# A minibinder on the strand edge and neighbouring helix of a universal stress protein

The surface our binder covers lies on a universal stress protein from Alicyclobacillaceae. It consists of the target's last β-strand, the adjoining loops and one face of a nearby helix. Every structure and outcome here comes from a model's prediction, and none from an experiment.

Target sequence: MKKILLATDGSDSAQKATETVKQFLTAYSELQVIVLHVSYNAMLYDTATFTPATVYEELNRQQQEITHQLEAECSNVFANWQDRVRFVNVVGYPSGEICRVAEEEHADLIVVGSHGKSAVDRLLLGSVSHGVLNHAKVSVLVVR

Starting binder, 88 residues: HVLLSEPGVRLIEDEDGNPIIIINLGEDDDDDDVEVPRLPPDASGNEVVVRLRSPEDGEELFEVRLRNKSEEEIVSILSVLVRIVRQQ

This is the structural model for those sequences.
């Protein structure tokens, strides 16, 4: 095991996924981890409605703030492995970007939580984890 | 579909024909060892799906889909996950 891609959105299931990855860091002394956050705005991807430039700019600002907060949390959580963990942010559709980045980085394993911030019953997979399971060409671990 | 059933291990097939290995921990072990069940002979193909469940309530804690992994790599990954489940 040389490289894990950990996808995170700051949800509770993403926190469980993070703790699981820390156990892999302990077990595999040369493991590298990419912590990936995908910035996604449903108003820009899933709607036919017009979005004014001022609303678009505010949505982007809010996403940048979320990204900075997640990056800071990542640095704190992985403080004991600073030289083995890298934070990455991309813009796009979450499951598609997760699979794309995993291939580009040659990840051995994708780690995701079972659902995101719009939590549903833990017996159900969220759209991101379901999409990753169905489209990834590399190994996938879903943490519930 | 159940393809294989051994103590603590069940091999089933999902709707798309992919093998799924279900591991239930805690009921039939020596307590001293963290053991990963032996993989079925045909589980060393291109993809192995393993679901690990809590020994307390049987709820699924991990679903792992392993692609293009050797048996040794699969066992190594599962050993980490089993250890996490047993520490809870």
């Amino acid at each position: 095991m040389k490289k894990i891609l950990l996808a995170t959105d700051g949800s509770d299931s993403a926190q469980k996924a993070t703790e699981t990855v820390k156990q892999f860091l302990t077990a595999y002394s040369e493991l590298q981890v990419i912590v990936l956050h995908v910035s996604y705005n449903a108003m820009l991807y899933d709607t036919a409605t017009f979005t004014p430039a001022t609303v678009y700019e505010e949505l982007n600002r809010q996403q940048q703030e979320i990204t900075h907060q997640l990056e800071a949390e990542c640095s704190n959580v992985f403080a004991n492995w600073q030289d083995r963990v890298r934070f990455v942010n991309v813009v796009g559709y979450p499951s598609g970007e997760i699979c794309r980045v995993a291939e580009e980085e040659h990840a051995d394993l994708i780690v995701v939580g079972s659902h995101g911030k719009s939590a549903v019953d833990r017996l159900l997979l969220g759209s991101v984890s379901h999409g990753v399971l169905n489209h990834a060409k590399v190994s996938v671990l879903v943490v519930r | 579909h159940v393809l294989l059933s051994e103590p603590g291990v069940r091999l089933i097939e999902d709707e798309d024909g992919n093998p799924i290995i279900i591991i239930n921990l805690g009921e039939d072990d020596d307590d001293d060892d963290v053991e990963v069940p032996r993989l079925p002979p045909d589980a060393s193909g291109n993809e192995v799906v393993v679901r690990l469940r809590s020994p307390e309530d049987g709820e699924e804690l991990f679903e792992v889909r392993l692609r293009n992994k050797s048996e040794e790599e699969i066992v190594s990954i599962l050993s980490v996950l089993v250890r996490i489940v047993r520490q809870q």

At the start, the binder's sixth strand pairs with the target's last strand, making backbone hydrogen bonds from Leu61, Glu63 and Arg65 to target Arg144, Val142 and Val140. The binder's helix lies against target Thr20, Gln23, Phe24 and Tyr28. Each round mutates the binder and is compared with the best design so far.

## Round 1: V64L and I84T

Q: What comes of a longer side chain on the pairing strand and a more polar one on the helix?

A: A predicted gain, and both mutations carry forward. Leu64 rests against target Leu141 as valine did, perhaps filling the space better. Thr84 gives up target Thr20 but stays beside polar Gln23, which may suit its hydroxyl. Either could be responsible.

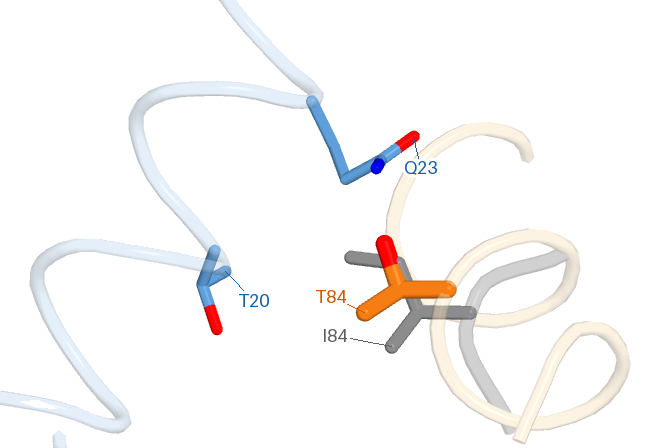
I84T near target Thr20 and Gln23, with the old side chain gray, the new one orange and target residues blue. Throughout, dashed lines are the polar contacts of just the one model drawn; the discussion ignores those that don't recur across predictions.

## Round 2: R65L and V80F

Q: How does the design take leucine on the strand and phenylalanine on the helix?

A: The predicted effect is strongly negative, so both are dropped. Leu65 trades arginine's hydrogen bond to the backbone of target Leu133 for nonpolar contact. Phe80 reaches target Ala27, but binder Ile77 leaves target Phe24 and binder Lys69 loses its bond to target Asp108. The ring may displace the helix.

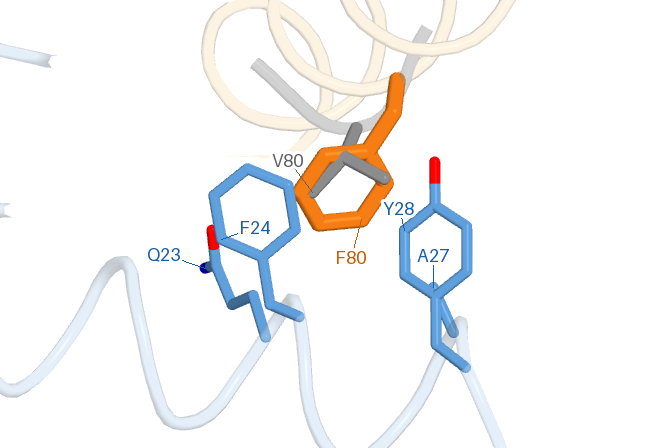
V80F beside target Gln23, Phe24, Ala27 and Tyr28.

## Round 3: F62P and L81A

Q: Suppose proline enters the strand while a helix leucine shrinks?

A: This is predicted to weaken binding greatly, and is discarded. No reliable bound arrangement emerges. Phe62 had covered target Leu141 and Val143, and Leu81 target Phe24 and Leu141. Both mutations remove hydrophobic surface, and proline may also distort the strand.

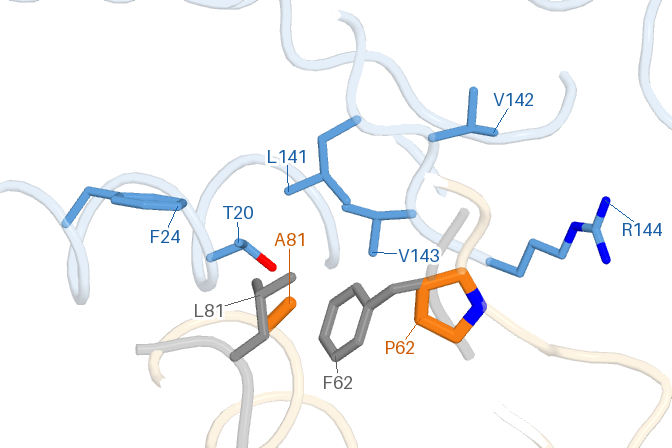
F62P and L81A with target Thr20, Phe24 and Leu141 through Arg144.

## Round 4: E60D, L64F, K69F and T84Q

Q: What about changing both loops flanking the strand, the strand itself and the helix?

A: A large predicted loss; none is kept. The shorter Asp60 hardly reaches target Arg144, and Phe69 replaces lysine's hydrogen bond to the target Asp108 backbone with packing. Phe64 adds contact with target Leu109, and Gln84 hydrogen-bonds to target Thr20. Added contacts need not mean a better fit.

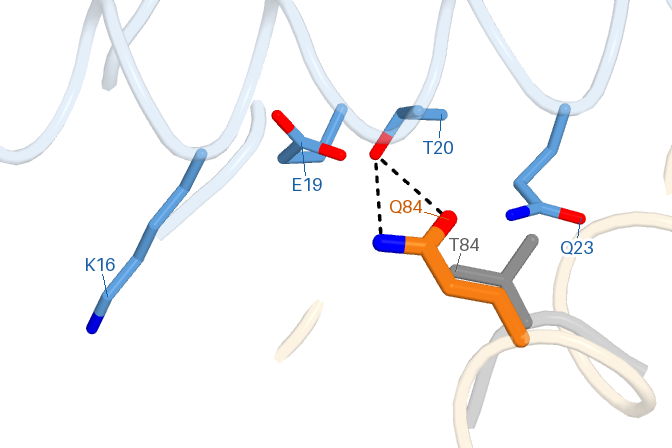
T84Q among target Lys16, Glu19, Thr20 and Gln23.

## Round 5: S5I and L61A

Q: What happens with isoleucine in the first strand and alanine in the sixth?

A: Predicted binding is essentially unchanged, and the best design so far stands. Position 5 has no lasting target contact either way. Ala61 retains the backbone bond to target Arg144, suggesting that the main chain does the work here.

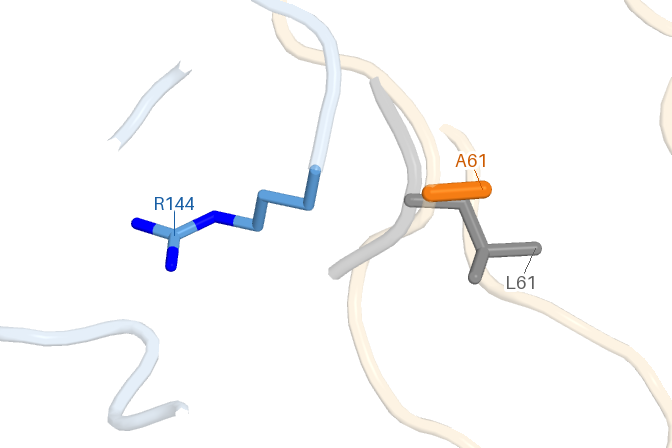
L61A next to target Arg144.

## Round 6: S5I and R65H

Q: And if that isoleucine comes with histidine on the pairing strand?

A: The predicted effect is neutral, and neither is adopted. His65 lies against target Leu133 instead of hydrogen-bonding to its backbone, and still pairs with target Val140. Binder Arg67 loses contact with target Lys137. The exchange appears roughly even.

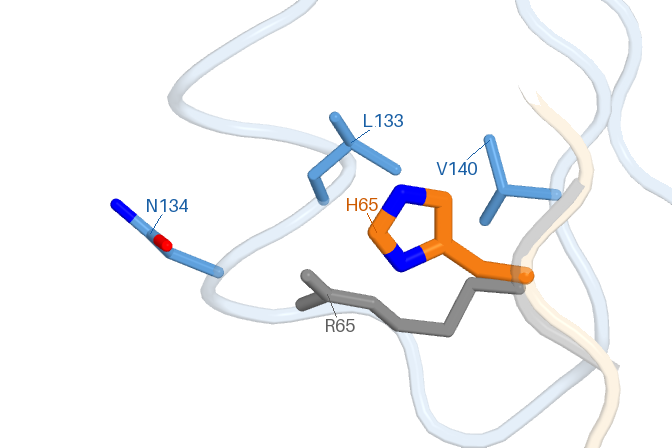
R65H with target Leu133, Asn134 and Val140.

## Round 7: E60Q, R67A, T84S and Q87D

Q: How do these changes to loop, strand and helix fare?

A: There is no clear predicted change, so they are set aside. Gln60 only grazes target Arg144, while Ser84 and Asp87 stay near target Gln23. Ala67 keeps its backbone bond to target Ser139 but loses arginine's contacts with target Ala136, Lys137 and Val138. Binder Arg65 now bonds to that loop's backbone, possibly compensating.

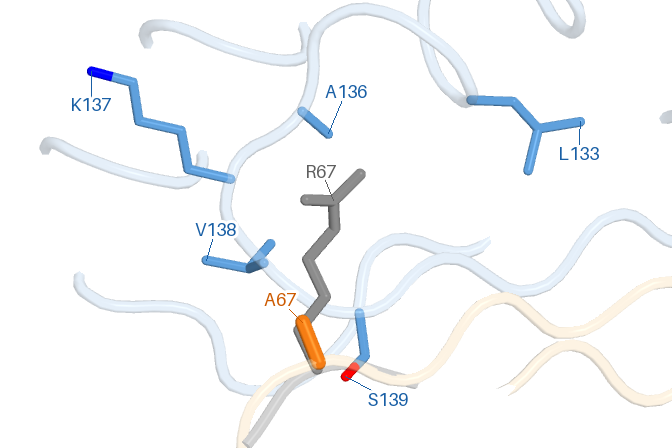
R67A beside target Leu133 and Ala136 through Ser139.

## Round 8: D30P, P37R, E60L and R65H

Q: What if histidine returns alongside three loop mutations?

A: Together they are predicted to strengthen binding, and all four carry forward. Positions 30 and 37 make no consistent target contact. Leu60 lies against target Arg144, whose long aliphatic stem can accommodate a nonpolar neighbour. His65 again meets target Leu133. Since R65H was neutral in round 6, the loop mutations probably contribute.

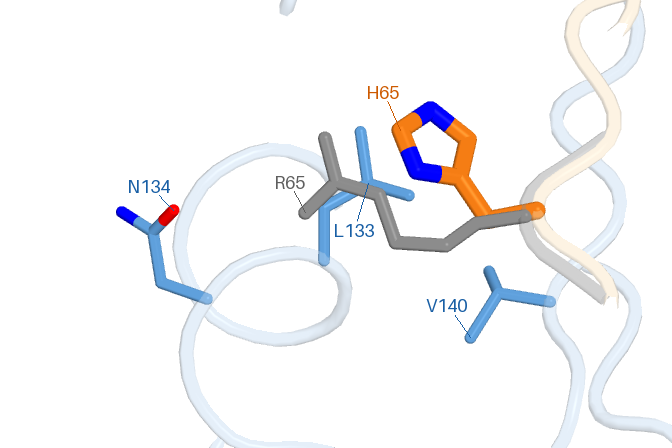
R65H near target Leu133, Asn134 and Val140.

## Round 9: L64W and H65F

Q: What do tryptophan and phenylalanine do side by side on the strand?

A: They bring a large predicted loss and are dropped. Trp64 keeps target Leu141 and adds a hydrogen bond to target Ser139; Phe65 extends from target Leu133 to Val142. These contacts do not explain the loss, though crowding is plausible.

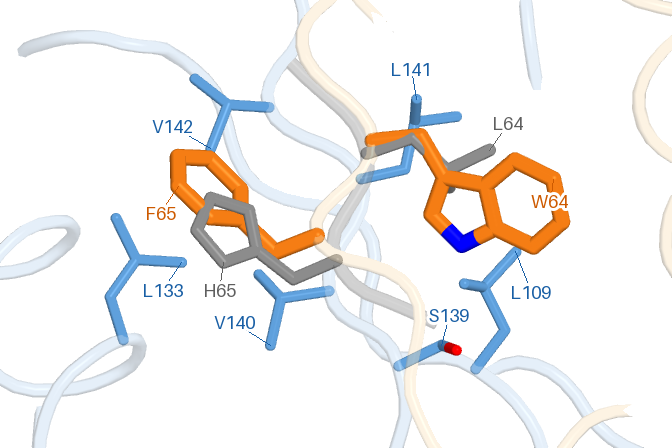
H65F and L64W with target Leu109, Leu133 and Ser139 through Val142.

## Round 10: L61I and L64Y

Q: How about isoleucine and tyrosine along the same strand?

A: The predicted effect is negative, and neither stays. Ile61 preserves the backbone bond to target Arg144. Tyr64 merely brushes target Leu141 and its neighbours, where leucine sat firmly. Phenylalanine, tryptophan and tyrosine at 64 have each accompanied predicted losses, suggesting a poor fit for rings, although none was tested alone.

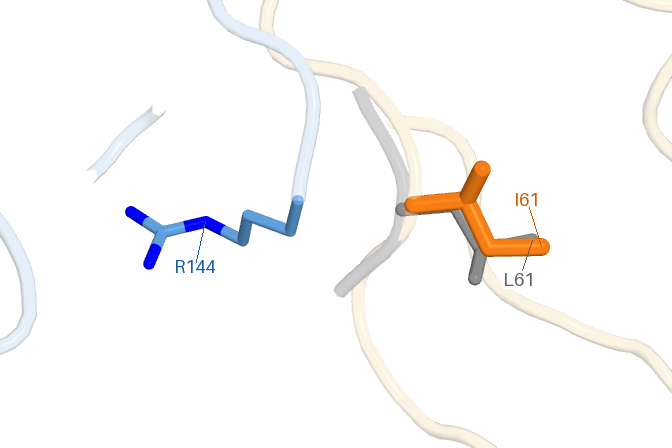
L61I beside target Arg144.

## Round 11: L4R and F62M

Q: What follows from arginine in the first strand and methionine in the sixth?

A: A predicted gain, making this the best design so far. Position 4 has no persistent target contact before or after. Met62 keeps target Leu141 but gives up phenylalanine's contacts with target Thr20 and Val143, while binder Arg67 regains target Lys137. Flexible methionine may let the strand settle, though Arg4 could help indirectly.

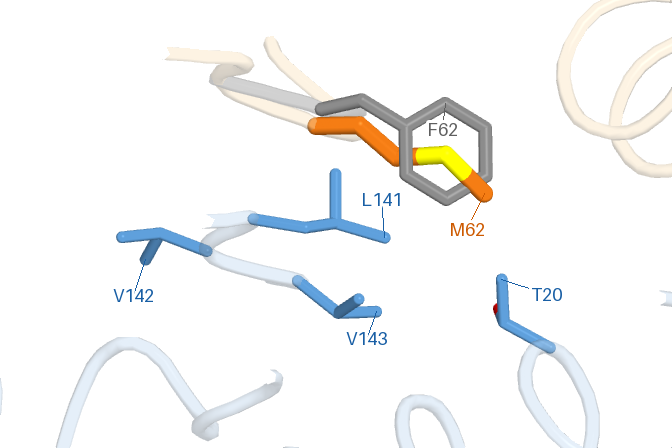
F62M with target Thr20, Leu141, Val142 and Val143.

## Round 12: R67S and K69R

Q: Suppose the strand's end loses an arginine and the following loop acquires one?

A: Binding is predicted to weaken sharply, so both are discarded. Ser67 retains the backbone bond to target Ser139 but releases target Ala136, Lys137 and Val138. Arg69 bonds to target Ser139 as well as Asp108, and the binder shifts. Round 7 tolerated a small residue at 67, but then binder Arg65 was there to hold the target loop.

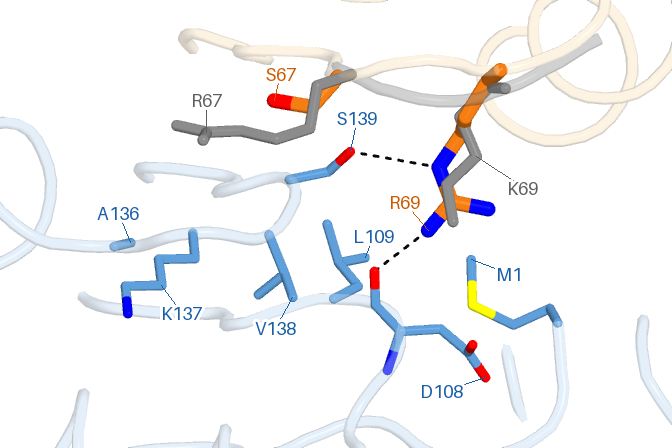
R67S and K69R with target Met1, Asp108, Leu109 and Ala136 through Ser139.

## Round 13: E63S and L66F

Q: What is the effect of serine and phenylalanine within the pairing strand?

A: A predicted loss; neither is retained. Ser63 still pairs with target Val142 but cannot form glutamate's salt bridge to target Arg144. Phe66, like leucine, scarcely meets target Ser139. The missing charge pair is a plausible cause.

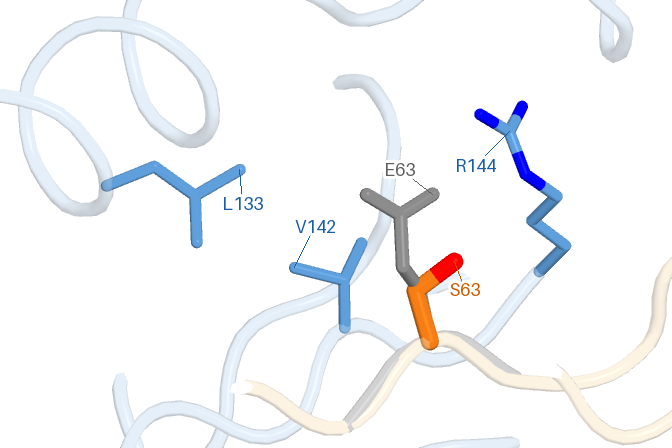
E63S near target Leu133, Val142 and Arg144.

## Round 14: L66H and K69W

Q: How do histidine on the strand and tryptophan in the following loop fare?

A: The predicted effect is strongly negative, and both are dropped. His66 gains a hydrogen bond to target Ser139, but Trp69 loses lysine's bond to target Asp108 and finds no stable partner. Farther away, binder Met62 leaves target Leu141 and the Glu63 salt bridge breaks, suggesting a disturbance along the strand.

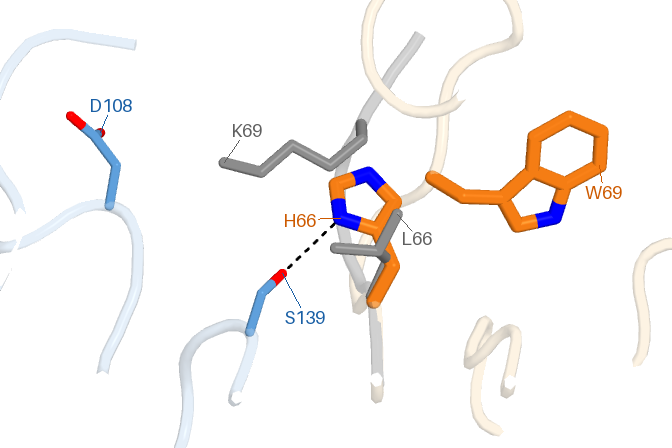
K69W and L66H with target Asp108 and Ser139.

## Round 15: L61W, H65L, S76M and V80W

Q: What if strand and helix each take two hydrophobic replacements?

A: A large predicted loss rules them out. The binder has no dependable placement, so new contacts cannot be read. Methionine lacks the hydroxyl with which Ser76 bonded to target Tyr28, and Trp80 may crowd target Gln23 and Phe24. Round 2 also combined Leu65 with a ring at 80, so their effects remain entangled.

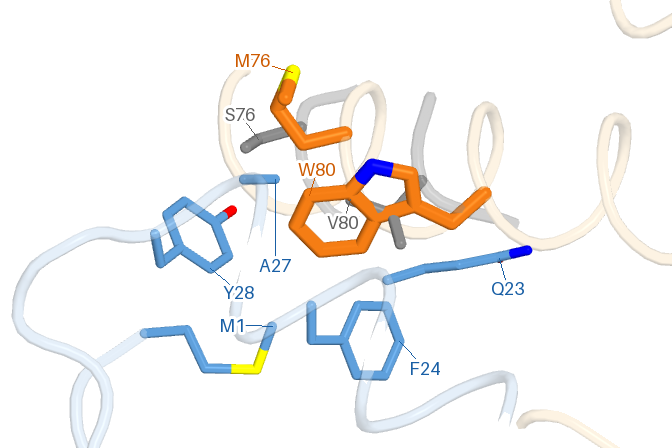
V80W and S76M with target Met1, Gln23, Phe24, Ala27 and Tyr28.

## Round 16: E63G and L66R

Q: And glycine with arginine on the pairing strand?

A: They are predicted to weaken binding severely and are not kept. The model cannot position the binder with confidence. Glycine removes the salt bridge to target Arg144 and may loosen the strand paired with target Val142. Arg66 could also disrupt it, adding charge where leucine only skimmed target Ser139.

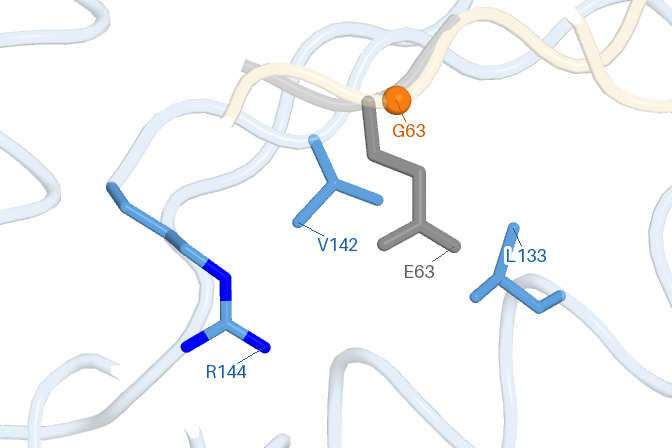
E63G beside target Leu133, Val142 and Arg144.

## Round 17: L60E and H65R

Q: What happens when two positions return to their starting residues?

A: A predicted loss, so Leu60 and His65 remain. Glu60 forms a salt bridge with target Arg144, but binder Glu63 loses its own, perhaps through competition. Arg65 lies against target Leu133 as histidine did, while binder Arg67 and Lys69 lose their bonds to the target Ala136 and Asp108 backbones.

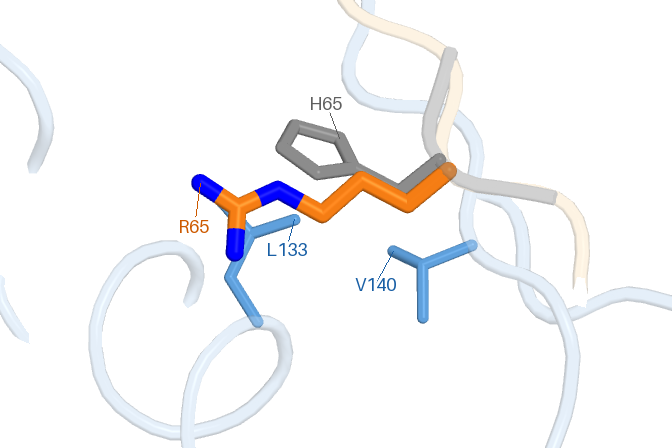
H65R with target Leu133 and Val140.

## What this target wants from a binder

The overall best design comes from round 11 and carries L4R, D30P, P37R, E60L, F62M, V64L, R65H and I84T. Its interface is modelled with confidence, and it shows a large predicted gain over the start.

Final sequence: HVLRSEPGVRLIEDEDGNPIIIINLGEDDPDDDVEVRRLPPDASGNEVVVRLRSPEDGELLMELHLRNKSEEEIVSILSVLVRTVRQQ

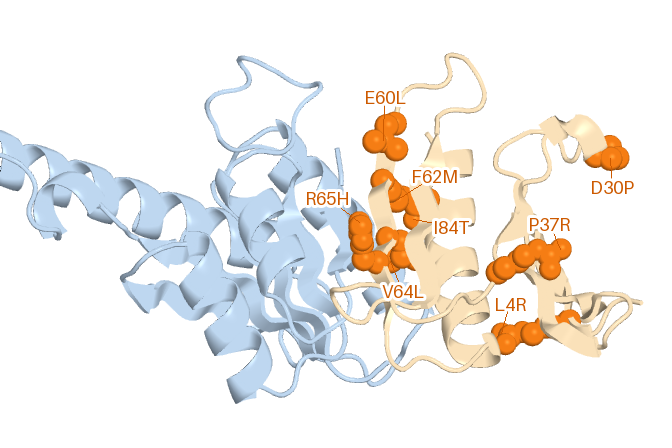
The final complex, with the target pale blue, the binder pale orange and side chains that differ from the start as orange spheres.

The predictions favor an intact binder strand, with the backbones of positions 61, 63, 65 and 67 bonded to target Arg144, Val142, Val140 and Ser139. The side chain at 61 seems dispensable. Around target Leu141, they favor medium-sized nonpolar residues: binder Met62, Leu64 and Leu81. On the binder's helix, Ile77 and Val80 cover target Phe24, flanked by small hydroxyl residues, Ser76 at target Tyr28 and Thr84 at target Gln23.

At target Arg144, the favored pairing is an acidic Glu63 with a nonpolar Leu60. Toward the strand's other end, it is His65 against target Leu133, Arg67 along the target's Ala136 to Val138 loop, and Lys69 reaching the target Asp108 backbone.

The predictions disfavor rings at binder positions 64 and 80, proline or glycine in the pairing strand, and replacement of Glu63 or Lys69. Because mutations always came in groups, these are patterns, and no single residue's effect is established.